# Mutating a minibinder against a bacterial nucleotidyltransferase domain-containing protein

The starting design was a 64-residue minibinder that laid two helices against a largely helical patch of its target, a bacterial nucleotidyltransferase domain-containing protein. Nothing here was measured: both the structures and the effects of mutations are computed predictions.

Target sequence: MESENKNLLKLKELVTGFLKDEKVTILVFGSRARKENLPFSDVDIGIMPHNGFSDIKLALLREKIEDSSIPYKVDIVNLAEVSQGFRKEVLKDAVIWKD

Starting design: QRRYSLEDRLERLIEDLPRFVKKAAKEKNPEIAIKQIEDIAQLVKVIIKLAKRVIEERKEKKKQ

Structure prediction before any mutation:
Amino acid sequence: MESENKNLLKLKELVTGFLKDEKVTILVFGSRARKENLPFSDVDIGIMPHNGFSDIKLALLREKIEDSSIPYKVDIVNLAEVSQGFRKEVLKDAVIWKD
Amino acid sequence: QRRYSLEDRLERLIEDLPRFVKKAAKEKNPEIAIKQIEDIAQLVKVIIKLAKRVIEERKEKKKQ
């Protein structure tokens, strides 16, 4: 649906813009990355830092998204802080937004 | 597609704040510490904004 594509693009622009000066890879994983999502499904975003990343920035980003017009529930995960097995599973099908 | 309530958002930020402050207090590199303190200052501003909205939301419910 065109309005849903616009909302996902708006989310992408918000997240990549907020983190533009950070040395991170930003990706989408889960059902949306596999194109198995229902309309209005949650969006799973992964952050892979290259050389350290502030959890404070994630808290600020989460709140910026919550205060926006974006209609999705957005889950953001720092992939440097998850298990190796979970990280490998995420990276199998992830869609890169910024590297 | 459910958004978190204002109270849930406020609670999450307040619960996280002490950890961020402790991390900044331990930082030895002053350039990094300053950036962390600036981010903490922004977080506090967000917390205040949310707290004001929670108070207003509670006042509106009492008027109904």

From the binder's first helix, F20 rested against target D55, I56 and A59, while R9 formed salt bridges with target E63 and D67. From its second helix, D39 and I40 met target I56, Q42 and L43 covered target L60, and K49 and R53 paired with target D67. In the binder's N-terminal loop, R3 hydrogen-bonded to the target backbone. This design served as the current lead when the steps began.

## Step 1: I40V

I40V left predicted binding essentially unchanged. Valine is a carbon shorter than isoleucine but still reached target I56, so the extra carbon seemed dispensable. The mutation was not kept.

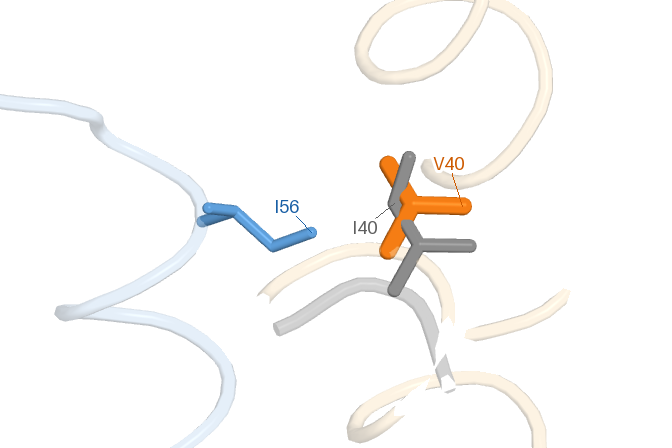
Binder mutation I40V beside target I56, with the old side chain gray, the new one orange and the target blue. The close-ups each come from a single predicted structure, whose polar contacts are dashed; the text counts only contacts that most of the models share.

## Step 2: R3L

With R3L, the design was expected to bind about as well as the current lead, which stayed in place. Arginine had hydrogen-bonded to the backbone of target I65, E66, S68 and I70. Leucine's side chain cannot do this and lay against target K73 instead, suggesting that those bonds were replaceable.

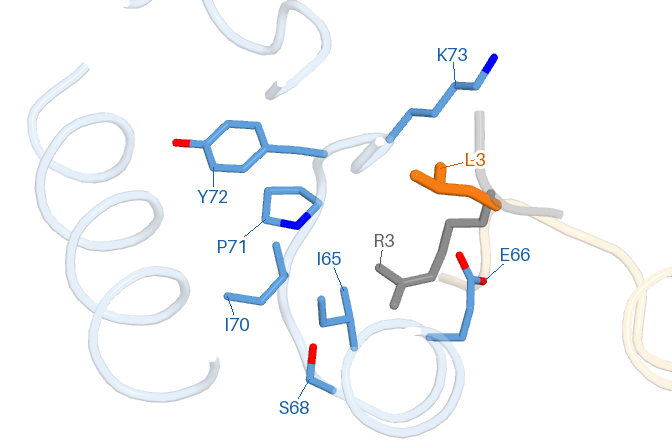
R3L with target I65, E66, S68, I70 and K73.

## Step 3: R9Y+F20V

R9Y+F20V sharply reduced predicted binding and was discarded. The variant could not be placed reliably on the target, so its new contacts were unknown. Tyrosine removed the charge that had paired with target E63 and D67, and valine offered less surface to the patch around target I56. Either loss, or both, could have been responsible.

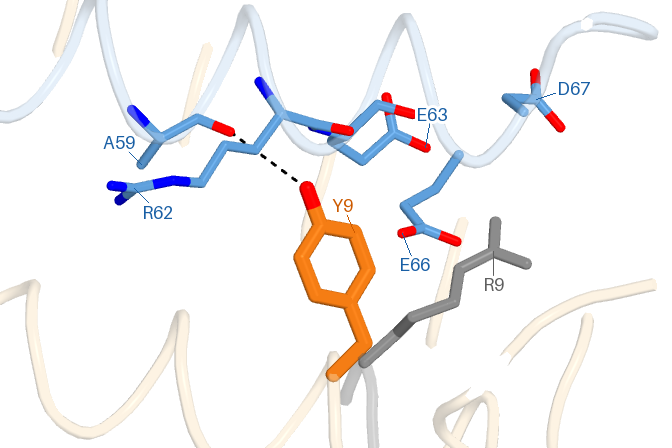
R9Y with target A59, R62, E63, E66 and D67.

## Step 4: K49I+L50E

K49I+L50E made little difference to predicted binding. Binder I49 gave up the salt bridge to target D67, and binder E50 put a negative charge near target E63. Both changes looked unfavorable, and although binder L13 gained contact with target E63, the contacts did not readily explain the tolerance. Neither mutation was carried forward.

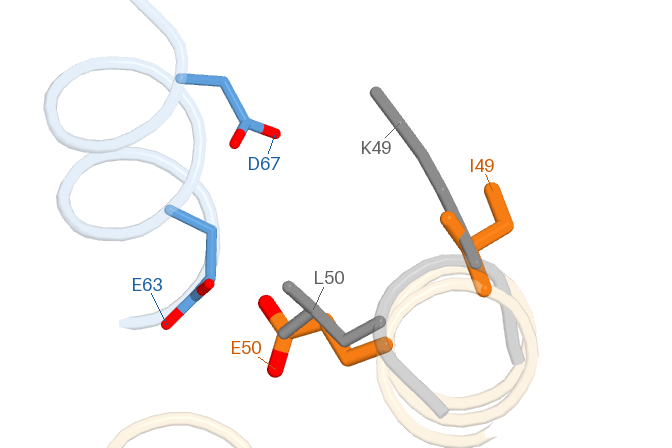
K49I+L50E near target E63 and D67.

## Step 5: I32F

The I32F variant was expected to be a stronger binder and became the current lead. On the binder's second helix, isoleucine had made no consistent contact with the target, whereas phenylalanine reached the target loop at G52 and F53. The larger, flat ring probably extended the interface by covering more of this surface, even as binder D39 lost some contact with target K57.

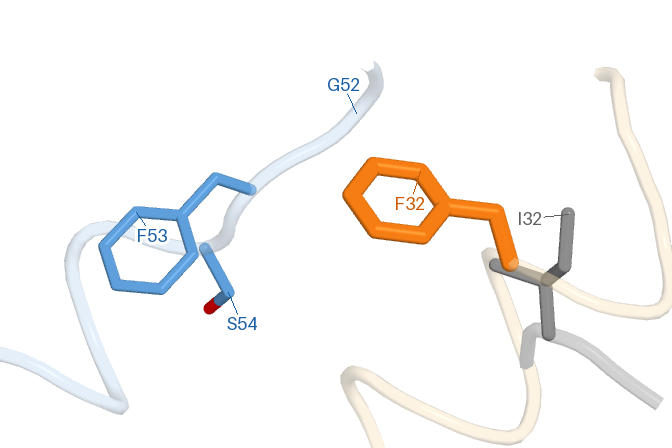
I32F beside target G52, F53 and S54.

## Step 6: R3E+R9K

Predicted binding fell steeply with R3E+R9K, and the pair was dropped. No dependable bound arrangement emerged. Glutamate reversed the charge of a residue that had lain beside target E66. Lysine kept the charge that had faced target E63 and D67, but lacked arginine's broad hydrogen-bonding group. Repulsion and poorer salt-bridge geometry were both plausible, and could not be separated.

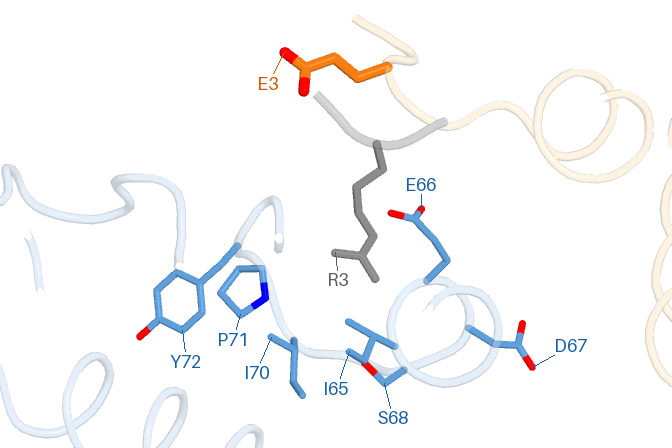
R3E with target I65 to S68 and I70 to Y72, the variant overlaid on the earlier design's pose.

## Step 7: R3N

R3N left predicted binding about level and was not adopted. Asparagine only grazed target E66 and did not reproduce arginine's backbone hydrogen bonds. Together with R3L, this suggested that a well-connected residue in a loop can contribute less than its contacts imply.

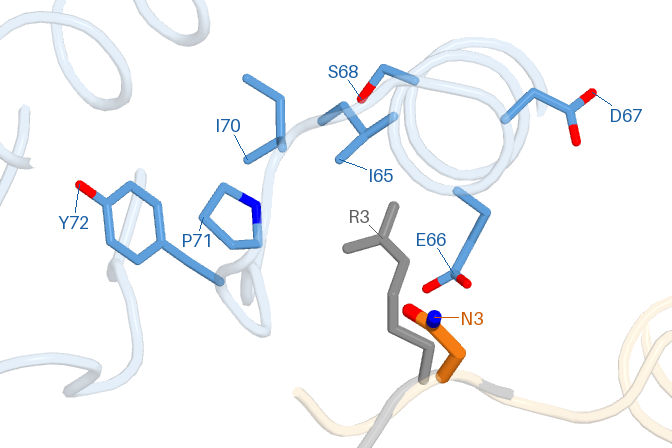
R3N near target I65, E66, S68 and I70.

## Step 8: F20P

F20P was expected to give a much weaker binder and was set aside. Proline retained contact with target I56 but not D55 or A59. Elsewhere, binder K23 lost its salt bridge to target D55, and binder F32 left the target loop. Proline lacks the backbone NH needed for helical hydrogen bonding, so distortion of the first helix may have spread the damage.

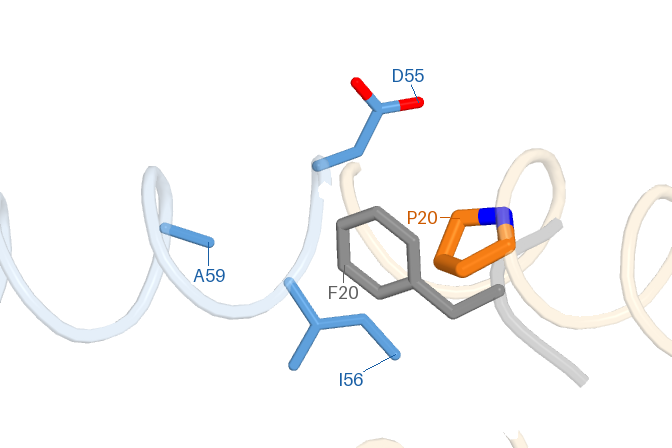
F20P opposite target D55, I56 and A59.

## Step 9: Q1N

Predicted binding held steady with Q1N, and the current lead stood. The binder's terminal glutamine had touched target F40 and hydrogen-bonded to its backbone, while asparagine found no lasting partner. Chain ends are often mobile, which may be why the loss mattered little.

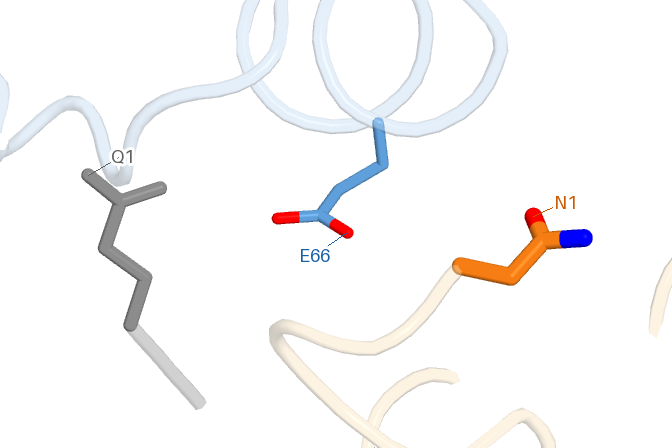
Q1N with target E66, the old binder overlaid on the new pose.

## Step 10: F20H+Q42V

F20H+Q42V was expected to bind much like the current lead and was not retained. Histidine stayed against target D55 and I56, though not A59, and valine took over glutamine's contact with target L60. The smaller side chains apparently preserved enough of the packing.

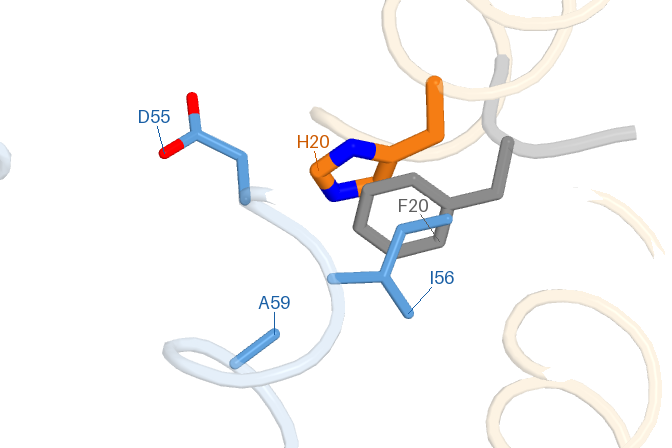
F20H beside target D55, I56 and A59.

## Step 11: F20M

After F20M, predicted binding was about the same, so phenylalanine stayed. Methionine covered target D55, I56 and A59 as the ring had, and binder L43 gained contact with target I56 and A59. A flexible nonpolar chain thus seemed able to stand in for an aromatic ring here.

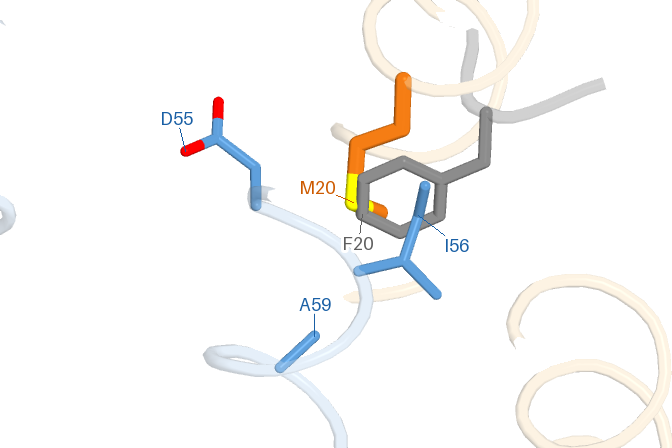
F20M against target D55, I56 and A59.

## Step 12: Q36G

Q36G reduced predicted binding and was rejected. Glutamine on the binder's second helix had leaned against target I56, which glycine scarcely reached, and binder F32 also lost contact with target F53. Removing the side chain probably cost packing, and glycine's flexibility may have loosened the helix.

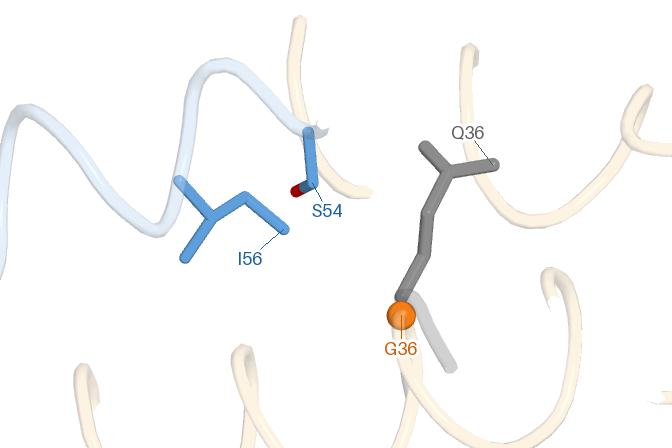
Q36G near target S54 and I56.

## Step 13: F20Y+L50F

The F20Y+L50F variant was expected to be a far weaker binder and went no further. Tyrosine met target D55 and I56 but not A59, while phenylalanine replaced leucine against target E63. Binder R3 lost backbone hydrogen bonds too, though such losses had been tolerated before. Added bulk at either mutated position may have shifted how the helices sat.

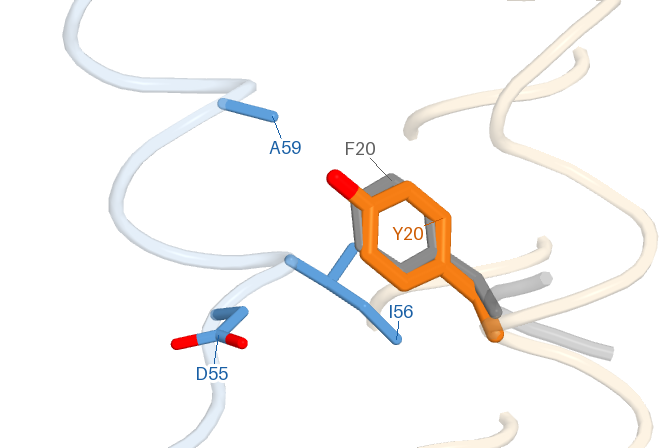
F20Y with target D55, I56 and A59.

## Step 14: Q1S+L50V

Q1S+L50V produced no appreciable change in predicted binding, and the current lead remained. Serine lost glutamine's hold on target F40 and merely brushed target K73, while valine hardly reached target E63. Neither of the original contacts appeared essential.

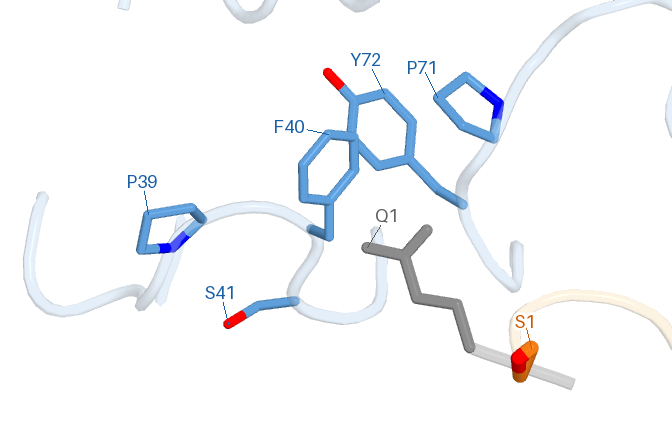
Q1S with target P39, F40, S41, P71 and Y72.

## Step 15: L13N+L50W

Predicted binding was greatly reduced by L13N+L50W, which was not kept. Both leucines had lain near target E63, and both replacements hydrogen-bonded to it, with tryptophan also resting on target D67. These gains did not explain the result, and the loss of binder K23's salt bridge to target D55 had been tolerated in step 14. Burying a polar asparagine or accommodating a bulky tryptophan may have cost more than the new bonds returned.

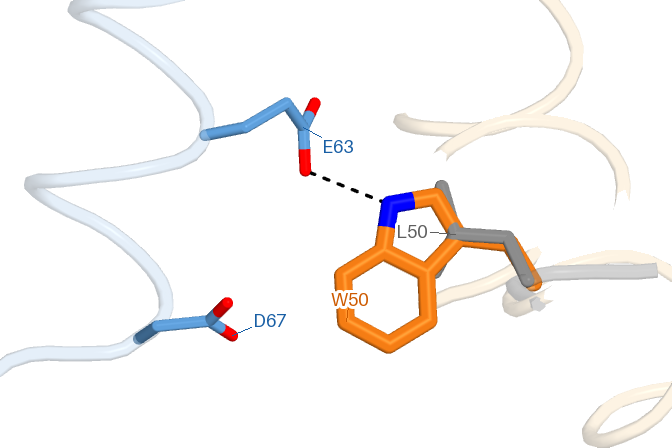
L50W with target E63 and D67, the old binder overlaid on the new pose.

## Step 16: L43I

L43I was roughly neutral for predicted binding and was not taken up. Isoleucine maintained leucine's contact with target L60 and added target A59, while binder F20 slipped off target D55. This nonpolar patch seemed to accept either branching pattern.

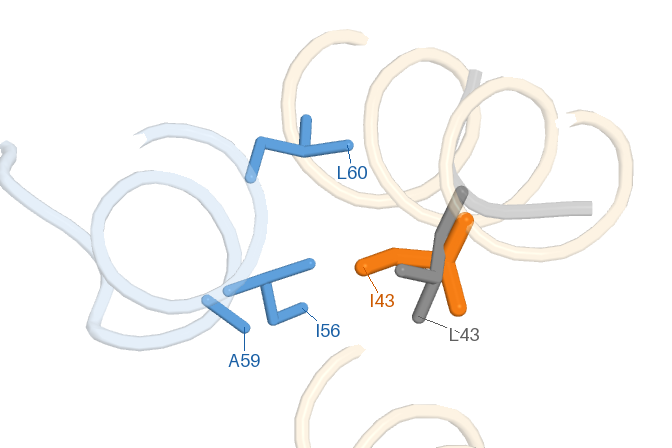
L43I beside target I56, A59 and L60.

## Step 17: Q1S+D39L

Q1S+D39L improved predicted binding, and both mutations joined I32F in the current lead. Serine left target F40 and only skimmed target P71. Leucine stayed against target I56 but gave up aspartate's salt bridge to target K57 and its contact with target L60. Binder K35 gained a hydrogen bond to the backbone of target G52 and binder L43 reached target I56, while binder R19 and K23 lost their salt bridges to target D55.

A more nonpolar setting for target I56 was one plausible explanation, and Q1S had been part of a neutral pair in step 14. Neither mutation was tried alone, however, so the gain belonged to the pair.

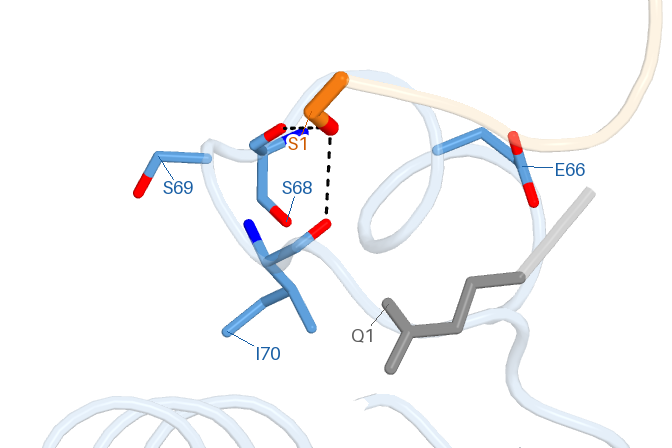
Q1S with target E66, S68, S69 and I70, the old binder overlaid on the new pose.

## Step 18: R2P+Y4R

With R2P+Y4R, predicted binding was practically unchanged, and the current lead was retained. Proline lost the faint contacts of binder R2. Binder Y4 had touched and hydrogen-bonded to target K73, whereas arginine placed a like charge beside it. Flexibility in the binder's loop may have softened that repulsion.

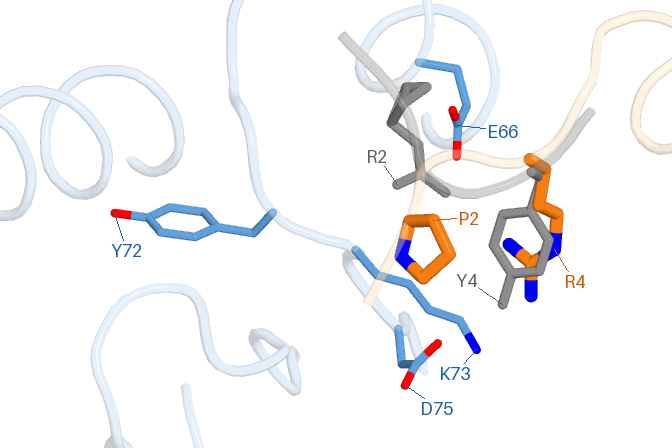
R2P+Y4R near target E66, Y72, K73 and D75.

## The final design: Q1S+I32F+D39L

The best design overall came from step 17. It was expected to be a much stronger binder than the starting design, and its interface was predicted with confidence.

Final sequence: SRRYSLEDRLERLIEDLPRFVKKAAKEKNPEFAIKQIELIAQLVKVIIKLAKRVIEERKEKKKQ

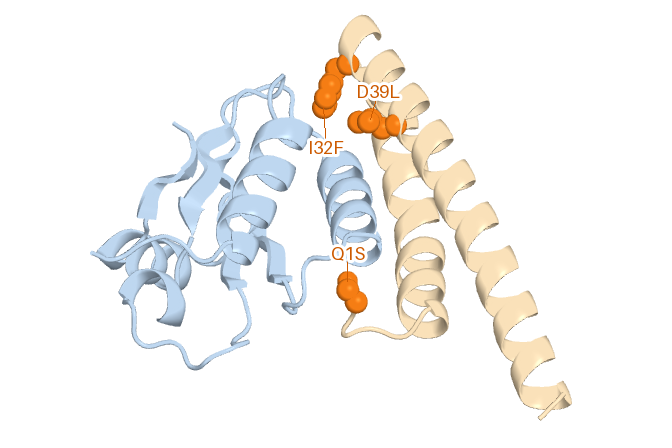
The whole final complex, with the target pale blue, the binder pale orange and the side chains changed by Q1S+I32F+D39L as orange spheres.

## What this target wants from a binder

The predictions favored largely nonpolar cover for target I56, A59 and L60, supplied by binder positions 20, 39, 40 and 43. Position 20 accepted phenylalanine, methionine or, alongside Q42V, histidine, while positions 40 and 43 tolerated similar branched side chains. Leucine at binder position 39 was favored together with Q1S. The clearest single gain came from a ring at binder position 32, reaching target G52 and F53.

Opposite target E63 and D67, the favored design kept binder R9 and R53. Both variants that replaced R9 fared far worse, although each carried another mutation, and R53 was never varied. Binder K49 and the N-terminal loop seemed less demanding.

The predictions argued against proline at binder position 20 and glycine at 36, both within helices. Less certainly, because these came only in pairs, they disfavored large aromatics at 50, valine or tyrosine at 20, asparagine at 13 and glutamate at 3.